Client: The target is a DUF2203 family protein from Chloroflexota: MPKFFTLAEANEALKVIRPIMDEVMLIRERILDNQPEIWAVVEKSAGNGGNPVLSKMVVEFEKFDALLHQILDTGVQIKNINIGLLDFSAMKAGREVYLCWQHGEGDIAFWHEVDAGYAGRQPIALF

The starting nanobody is: DVQLQASGGGSVQAGGSLRLSCVASQNISSFYSMGWYRQVPGSQRERVALIFDIRTLYAGSVEGRFTISRDNAKNSIYLQMNNLKPEDSAVYYCRAISSRIYWGQGTQVTVSS

Folding the sequences together gives this model.
Amino acid sequence: MPKFFTLAEANEALKVIRPIMDEVMLIRERILDNQPEIWAVVEKSAGNGGNPVLSKMVVEFEKFDALLHQILDTGVQIKNINIGLLDFSAMKAGREVYLCWQHGEGDIAFWHEVDAGYAGRQPIALF
Amino acid sequence: DVQLQASGGGSVQAGGSLRLSCVASQNISSFYSMGWYRQVPGSQRERVALIFDIRTLYAGSVEGRFTISRDNAKNSIYLQMNNLKPEDSAVYYCRAISSRIYWGQGTQVTVSS
């Protein structure tokens, strides 16, 4: 069952989430820099312990998984990891809406209808 | 929403083998990762094995004895558990990560000495 956040609860969760997301976005960039096709070739050559690049990539994937696990344990949804986009389930006038936050933003400044997505973001003042 | 159904638990004597299965209600190729966790009463769940694409990771206590695998066509992951020890007794849970975190219902593994 989804957790419903108040605006205050979502901003409190962001205090914990923000530094974790900073690390996730850095790890993602390192994984992308090592192109999946090159990684697949290296993986077939030996076990991880015999290849420093392969061993480093395994550690990066493990850390990425662990950090995503931590973020998701708060009850938030990851809507687009490529841009660090999160949605917090909230209630507005008896219906579910999303408080919307993207990595690099401060406190939550936007919300949208469940089916409107990022493109339909509205200022938090209208929440 | 994603449902994960774990099965294959049971009772075996030490040194025995079991194979756990976890079937997802959706295409597992869309998940960032899947894995197996285990929990004994009074303890936190601990990671046993993790799979993402063709990469696997294991807890040190099970390395060399357990093998995680993935079959995208069956939307399933598996845990082959060999040379089981009494300390492997636990409830085993399947977990997947995408937009949310998903947990399967546990399956009990009991290893008697």

Consultant: All structures and binding effects here are computed, not measured, and may be mistaken.

Client: Numbering each chain sequentially, take binder mutations S33→V/F52→L/L57→A. S33 hydrogen-bonds to target D65, F52 rests on target F61, and L57 covers target V58 and E62. What happens?

Consultant: The mutant scores far below the start, with no reliable pose. Valine lacks serine's hydroxyl and the other replacements are smaller, so both bonding and packing may suffer.

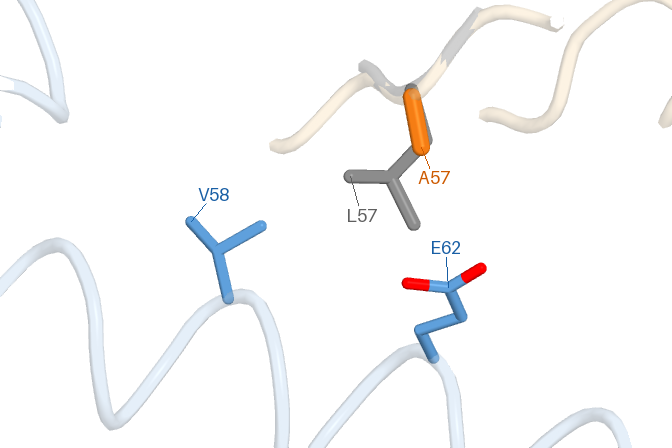
L57→A is overlaid on the earlier pose beside target V58 and E62, with the old side chain gray, the new orange and target residues blue. Throughout, dashed lines are the polar contacts of just the one model drawn; the text goes by what most predictions agree on, which may be fewer bonds.

Client: What about S33→N/L57→I, at the positions facing target D65, V58 and E62?

Consultant: The modelled interaction gets much weaker, and the binder's placement is uncertain. Asparagine may be too long to reproduce serine's hydrogen bond, though this pair cannot separate the two effects.

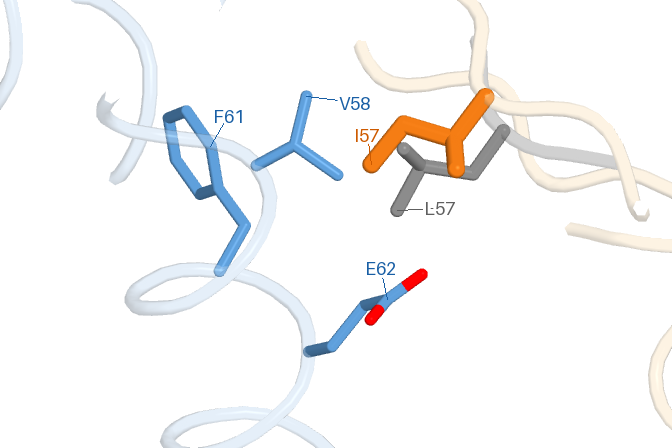
L57→I is shown with target V58, F61 and E62.

Client: And F52→M/R55→Q/R100→I? F52 meets target F61, R55 grazes target L54 and V58, and R100 lies against target Q77.

Consultant: This scores far below the start, which remains the working design. No dependable pose emerges. Losing an aromatic ring or two positive charges could matter against this rather acidic site.

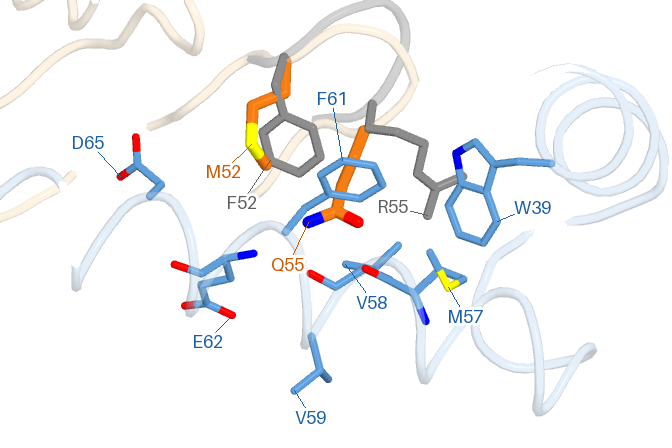
R55→Q/F52→M is overlaid on the earlier pose near target V58, F61 and E62.

Client: In S33→H/S99→Y/I101→Y, the partner of target D65 changes alongside two CDR3 residues. S99 shares a backbone hydrogen bond with target I78, and I101 touches target H69 and L72.

Consultant: The modelled interaction becomes far weaker, leaving no trustworthy contacts. Three new rings may crowd the interface.

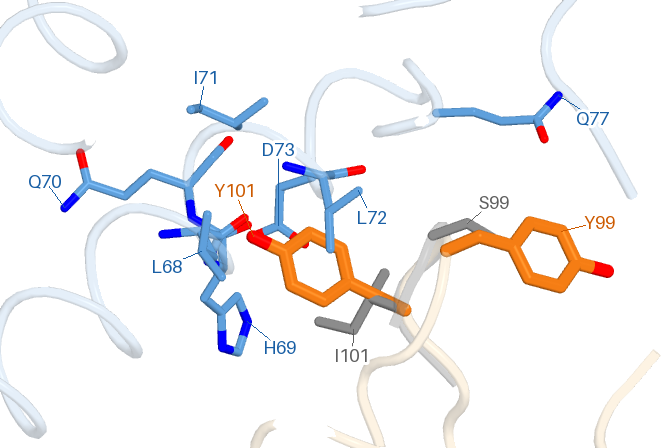
S99→Y/I101→Y is superposed on the earlier pose near target H69, L72 and Q77.

Client: How does L57→I/I97→L fare? L57 sits on target V58 and E62, and I97, in CDR3, on target L68, H69 and L72.

Consultant: It scores above the start and becomes the working design. Both positions keep their partners, and L97 also reaches target D65. Leucine branches farther from the backbone, which may suit this helix, though neither mutation is isolated. Since L57→I is tolerated here, S33→N looks the likelier cause of the earlier drop.

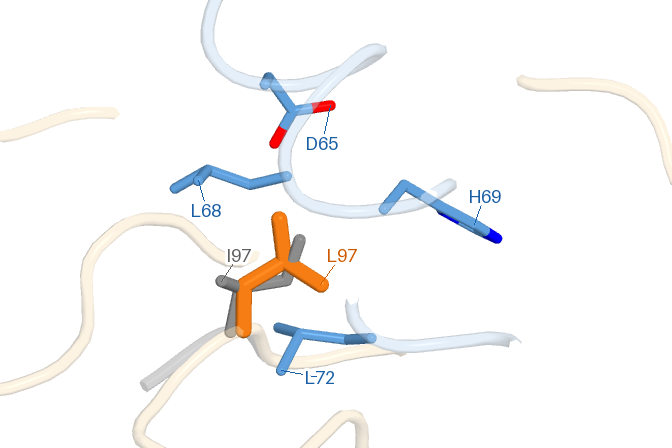
I97→L is shown against target D65, L68, H69 and L72.

Client: Consider Y32→T/S33→N/R100→P. In CDR1, Y32 lies on target L68 and I81 and S33 bonds to target D65, while R100 now touches target P2 and Q77.

Consultant: It scores far below the working design and cannot be placed reliably. Threonine probably covers less hydrophobic surface, proline may distort CDR3, and asparagine is again suspect.

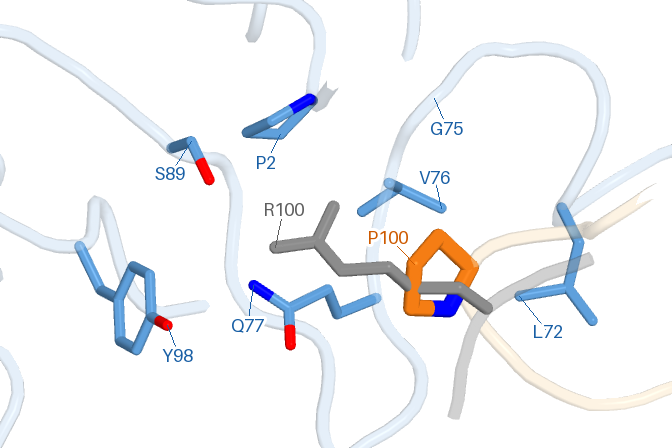
R100→P is overlaid on the earlier pose near target P2 and Q77.

Client: What of Y32→F/I101→S, where the old residues meet target L68 and I81, and H69 and L72, respectively?

Consultant: A much weaker modelled interaction results, without a clear pose. Phenylalanine keeps the ring, so losing isoleucine's hydrophobic bulk seems the likelier cause, although tyrosine's hydroxyl might matter too.

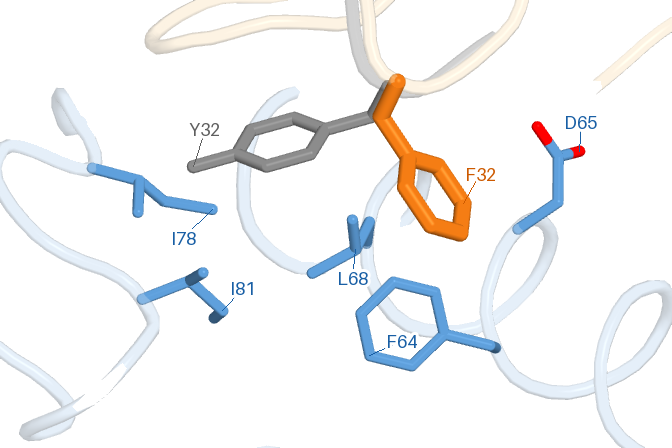
Y32→F is superposed on the earlier pose beside target L68 and I81.

Client: F52→K/I57→K/S99→L changes the CDR2 residues on target F61, V58 and E62, plus the backbone partner of target I78.

Consultant: That mutant scores far below the working design, its docking unresolved. Lysine could in principle pair with target E62, but charges probably sit poorly against the nonpolar V58 and F61 beside it.

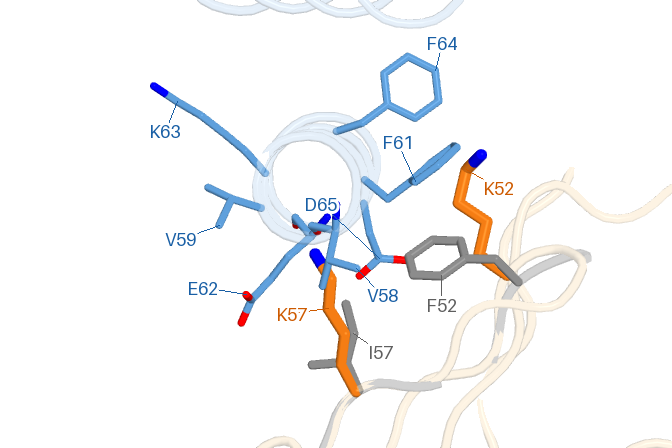
I57→K/F52→K is overlaid on the earlier pose near target V58, F61 and E62.

Client: And L97→D/R100→Y? L97 nestles among target D65, L68, H69 and L72, and R100 contacts target P2 and Q77.

Consultant: The modelled interaction gets far weaker, and no convincing arrangement appears. Aspartate would put a negative charge beside two target leucines and another aspartate, a likely penalty whatever tyrosine contributes.

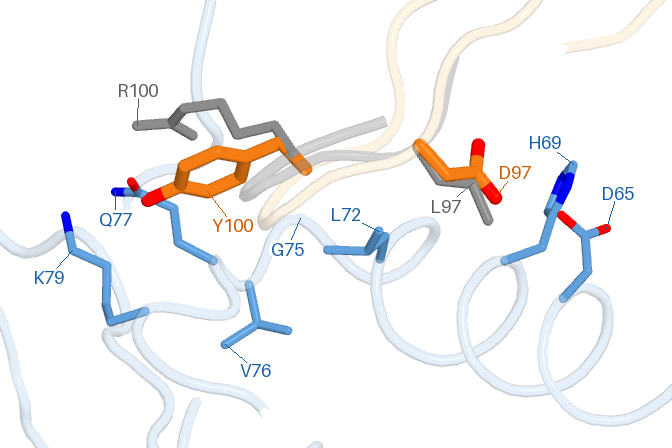
L97→D/R100→Y is laid onto the earlier pose near target D65, L72 and Q77.

Client: How about S33→I/I57→L/I101→R? On the target, S33 meets D65, I57 meets V58 and E62, and I101 meets H69 and L72.

Consultant: It scores far below the working design, with uncertain geometry. Leucine merely restores the starting residue, so suspicion falls mainly on removing serine's hydroxyl or putting a charge against target L72.

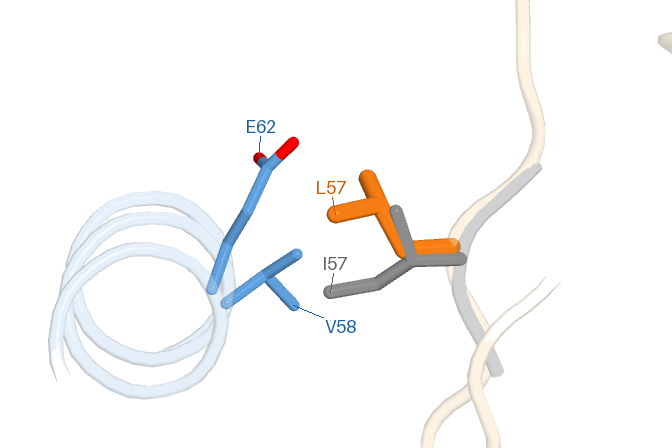
I57→L is overlaid on the earlier pose beside target V58 and E62.

Client: Take Y32→M/R100→M/I101→M. Their respective target partners are L68 and I81, P2 and Q77, and H69 and L72.

Consultant: The modelled interaction is much weaker. Yet the methionines keep all those partners, and M101 adds target D73, while binder L97 loses target H69. These contacts hardly explain so large a drop; perhaps flexible methionines cost more to hold in place.

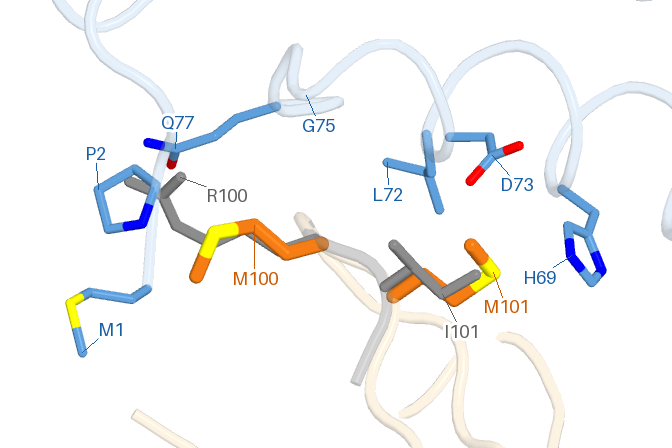
R100→M/I101→M is shown with target P2, H69, L72, D73 and Q77.

Client: What does R55→M/R95→Q/L97→R do? R55 now rests on target V58 and F61. R95 makes a salt bridge to target D65 and a hydrogen bond to target H69, on the helix that L97 also touches.

Consultant: This mutant scores far below the working design and lacks a credible pose. Glutamine cannot form the salt bridge, and an arginine at binder position 97 probably suits the target's leucines poorly.

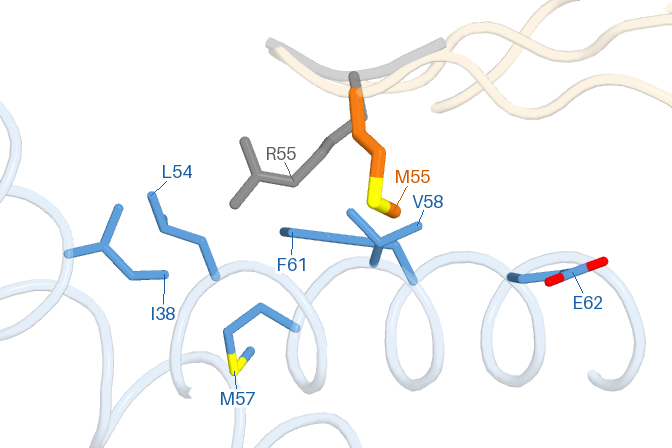
R55→M is superposed on the earlier pose near target V58 and F61.

Client: R95→T/R100→Y replaces the arginine on target D65 and H69, and the one on target P2 and Q77.

Consultant: Here the modelled interaction weakens greatly, and the new contacts are uncertain. Threonine is neutral and probably too short to reach R95's partners, though tyrosine may share the blame.

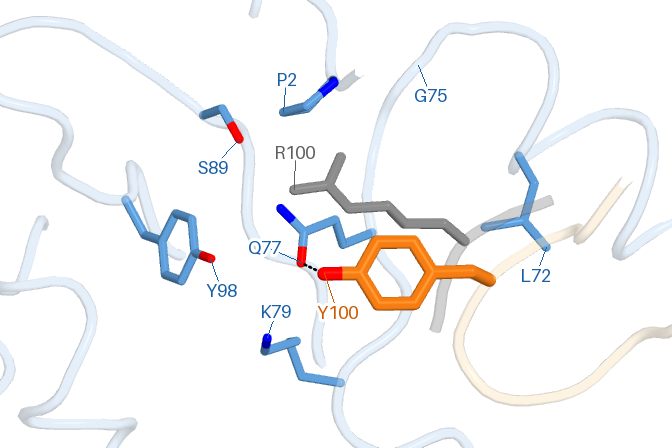
R100→Y is shown near target P2, Q77 and K79.

Client: And R55→K/R95→K/R100→F? Those arginines face target V58 and F61, D65 and H69, and P2 and Q77, respectively.

Consultant: It scores far below the working design, without a settled pose. Lysine keeps the charge but may not engage target D65 and H69 together as arginine's broad tip does. The accompanying mutations leave that tentative.

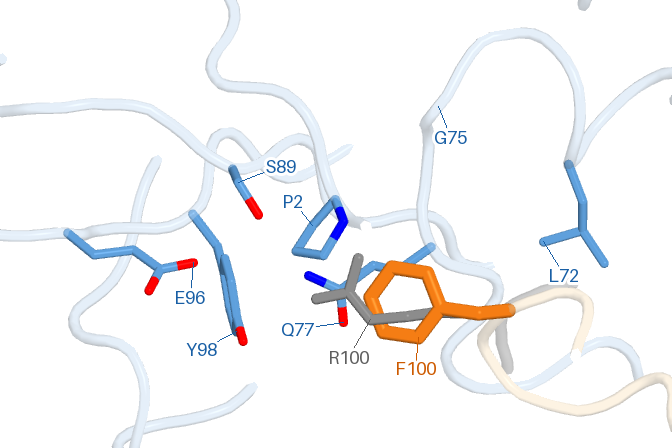
R100→F is shown near target P2, G75 and Q77.

Client: Consider S29→L/S98→G/S99→T. S29 has no consistent target contact, S98 brushes target L72, and S99 bonds to the backbone of target I78.

Consultant: The modelled interaction gets stronger, and all three mutations join the working design. T99 keeps the backbone bond and adds packing against target Q77 and K79. G98 skims target L72 and I78, L29 still has no regular partner, and binder I54 gains target W39. Threonine favors an extended backbone, which may suit pairing with this target strand, while glycine may let the loop adjust. No single mutation can take the credit.

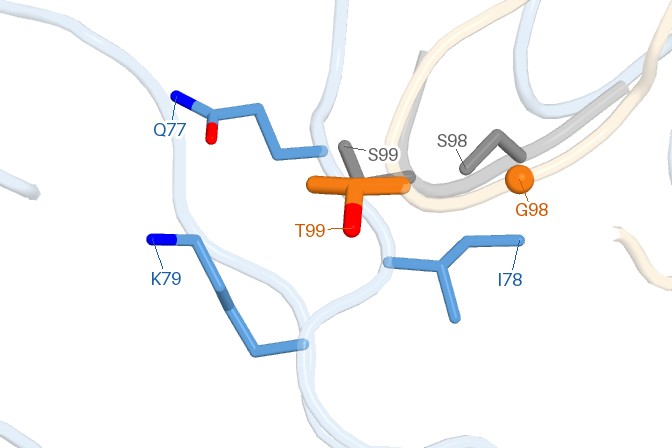
S99→T/S98→G is shown alongside target Q77, I78 and K79.

Client: What about Y32→R/S33→R, replacing the ring on target L68 and I81 and the hydroxyl on target D65?

Consultant: The pair scores far below the working design, with no reliable placement. Although target D65 is acidic, two long, charged side chains probably crowd it and match the neighboring hydrophobic patch poorly.

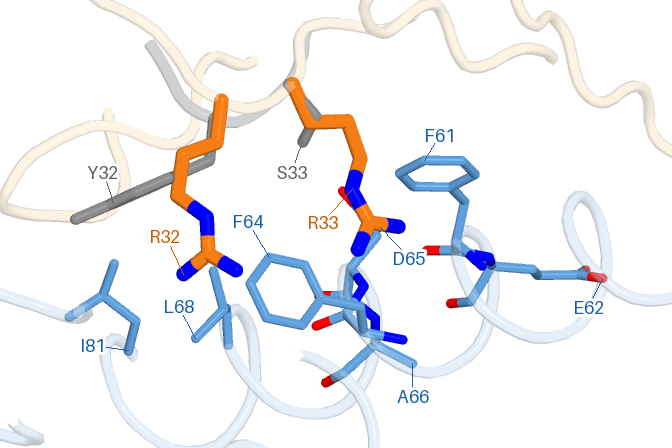
Y32→R/S33→R is overlaid on the earlier pose near target D65, L68 and I81.

Client: In F52→S/D53→G/I54→P, F52 touches target F61, D53 has no stable partner, and I54 leans on target W39 and V42.

Consultant: The modelled interaction gets much weaker. S52 still touches target F61, but neither G53 nor P54 holds a lasting contact, and binder T99 loses target K79. Reduced hydrophobic coverage and a reshaped CDR2 are plausible causes.

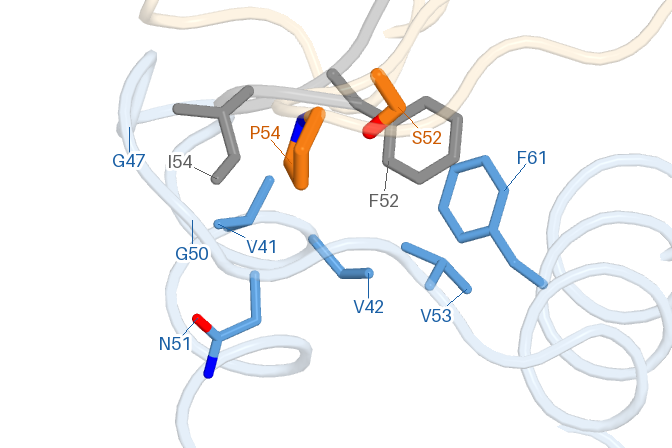
I54→P/F52→S is shown with target V42 and F61.

Client: How does L50→F/G98→P compare? L50 sits against target D65, and G98 lightly touches target L72 and I78.

Consultant: It scores far below the working design, and its pose is unclear. Phenylalanine may crowd target D65, or proline may force an unsuitable bend just before binder T99.

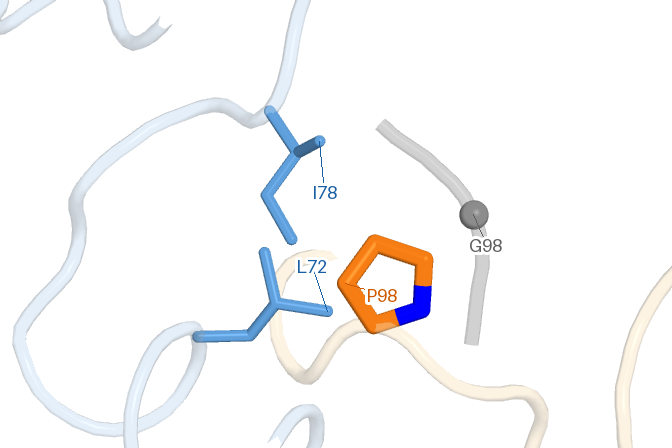
G98→P is superposed on the earlier pose beside target L72 and I78.

Client: And S33→Y/I57→W, where serine bonds to target D65 and isoleucine covers target V58 and E62?

Consultant: The modelled interaction becomes far weaker, with no dependable structure. Both rings may be too bulky, consistent with the drop in every mutant that enlarges S33.

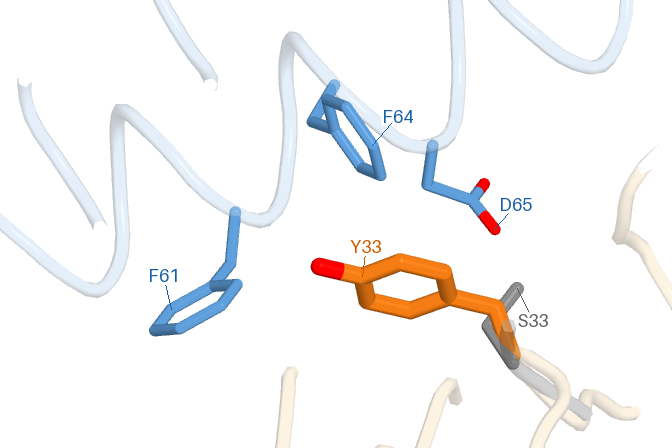
S33→Y is overlaid on the earlier pose near target F61, F64 and D65.

Client: Which design comes out best overall?

Consultant: The one carrying S29→L/L57→I/I97→L/S98→G/S99→T, which scores far above the start and has a confidently predicted interface: DVQLQASGGGSVQAGGSLRLSCVASQNILSFYSMGWYRQVPGSQRERVALIFDIRTIYAGSVEGRFTISRDNAKNSIYLQMNNLKPEDSAVYYCRALGTRIYWGQGTQVTVSS

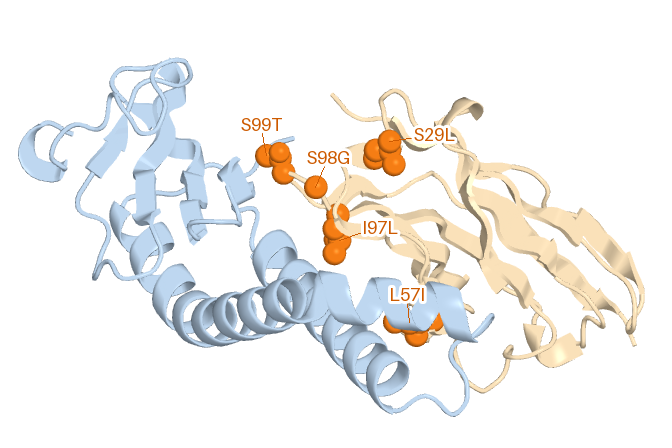
The whole final complex shows the target in pale blue, the binder in pale orange and side chains differing from the start as orange spheres.

Client: So what does this target want from a binder?

Consultant: The predictions favor a precise polar center surrounded by hydrophobic packing. At the center, the binder's small S33 hydrogen-bonds to target D65, while R95 links target D65 and H69. From the binder's framework, R47 forms a salt bridge with target E62, and Y37 and W103 rest on target H69.

Around that, they favor binder rings at 32 and 52, against target L68, I81 and F61, and branched hydrophobic side chains: I54 on target W39 and V42, I57 on target V58 and E62, and L97 and I101 along the helix bearing target L72. Binder G98 and T99 appear to suit the target strand around I78.

They argue against enlarging binder S33, replacing R95, charging or shrinking the hydrophobic positions, and putting proline into these loops. Because every mutant combines mutations, each of these preferences remains an inference.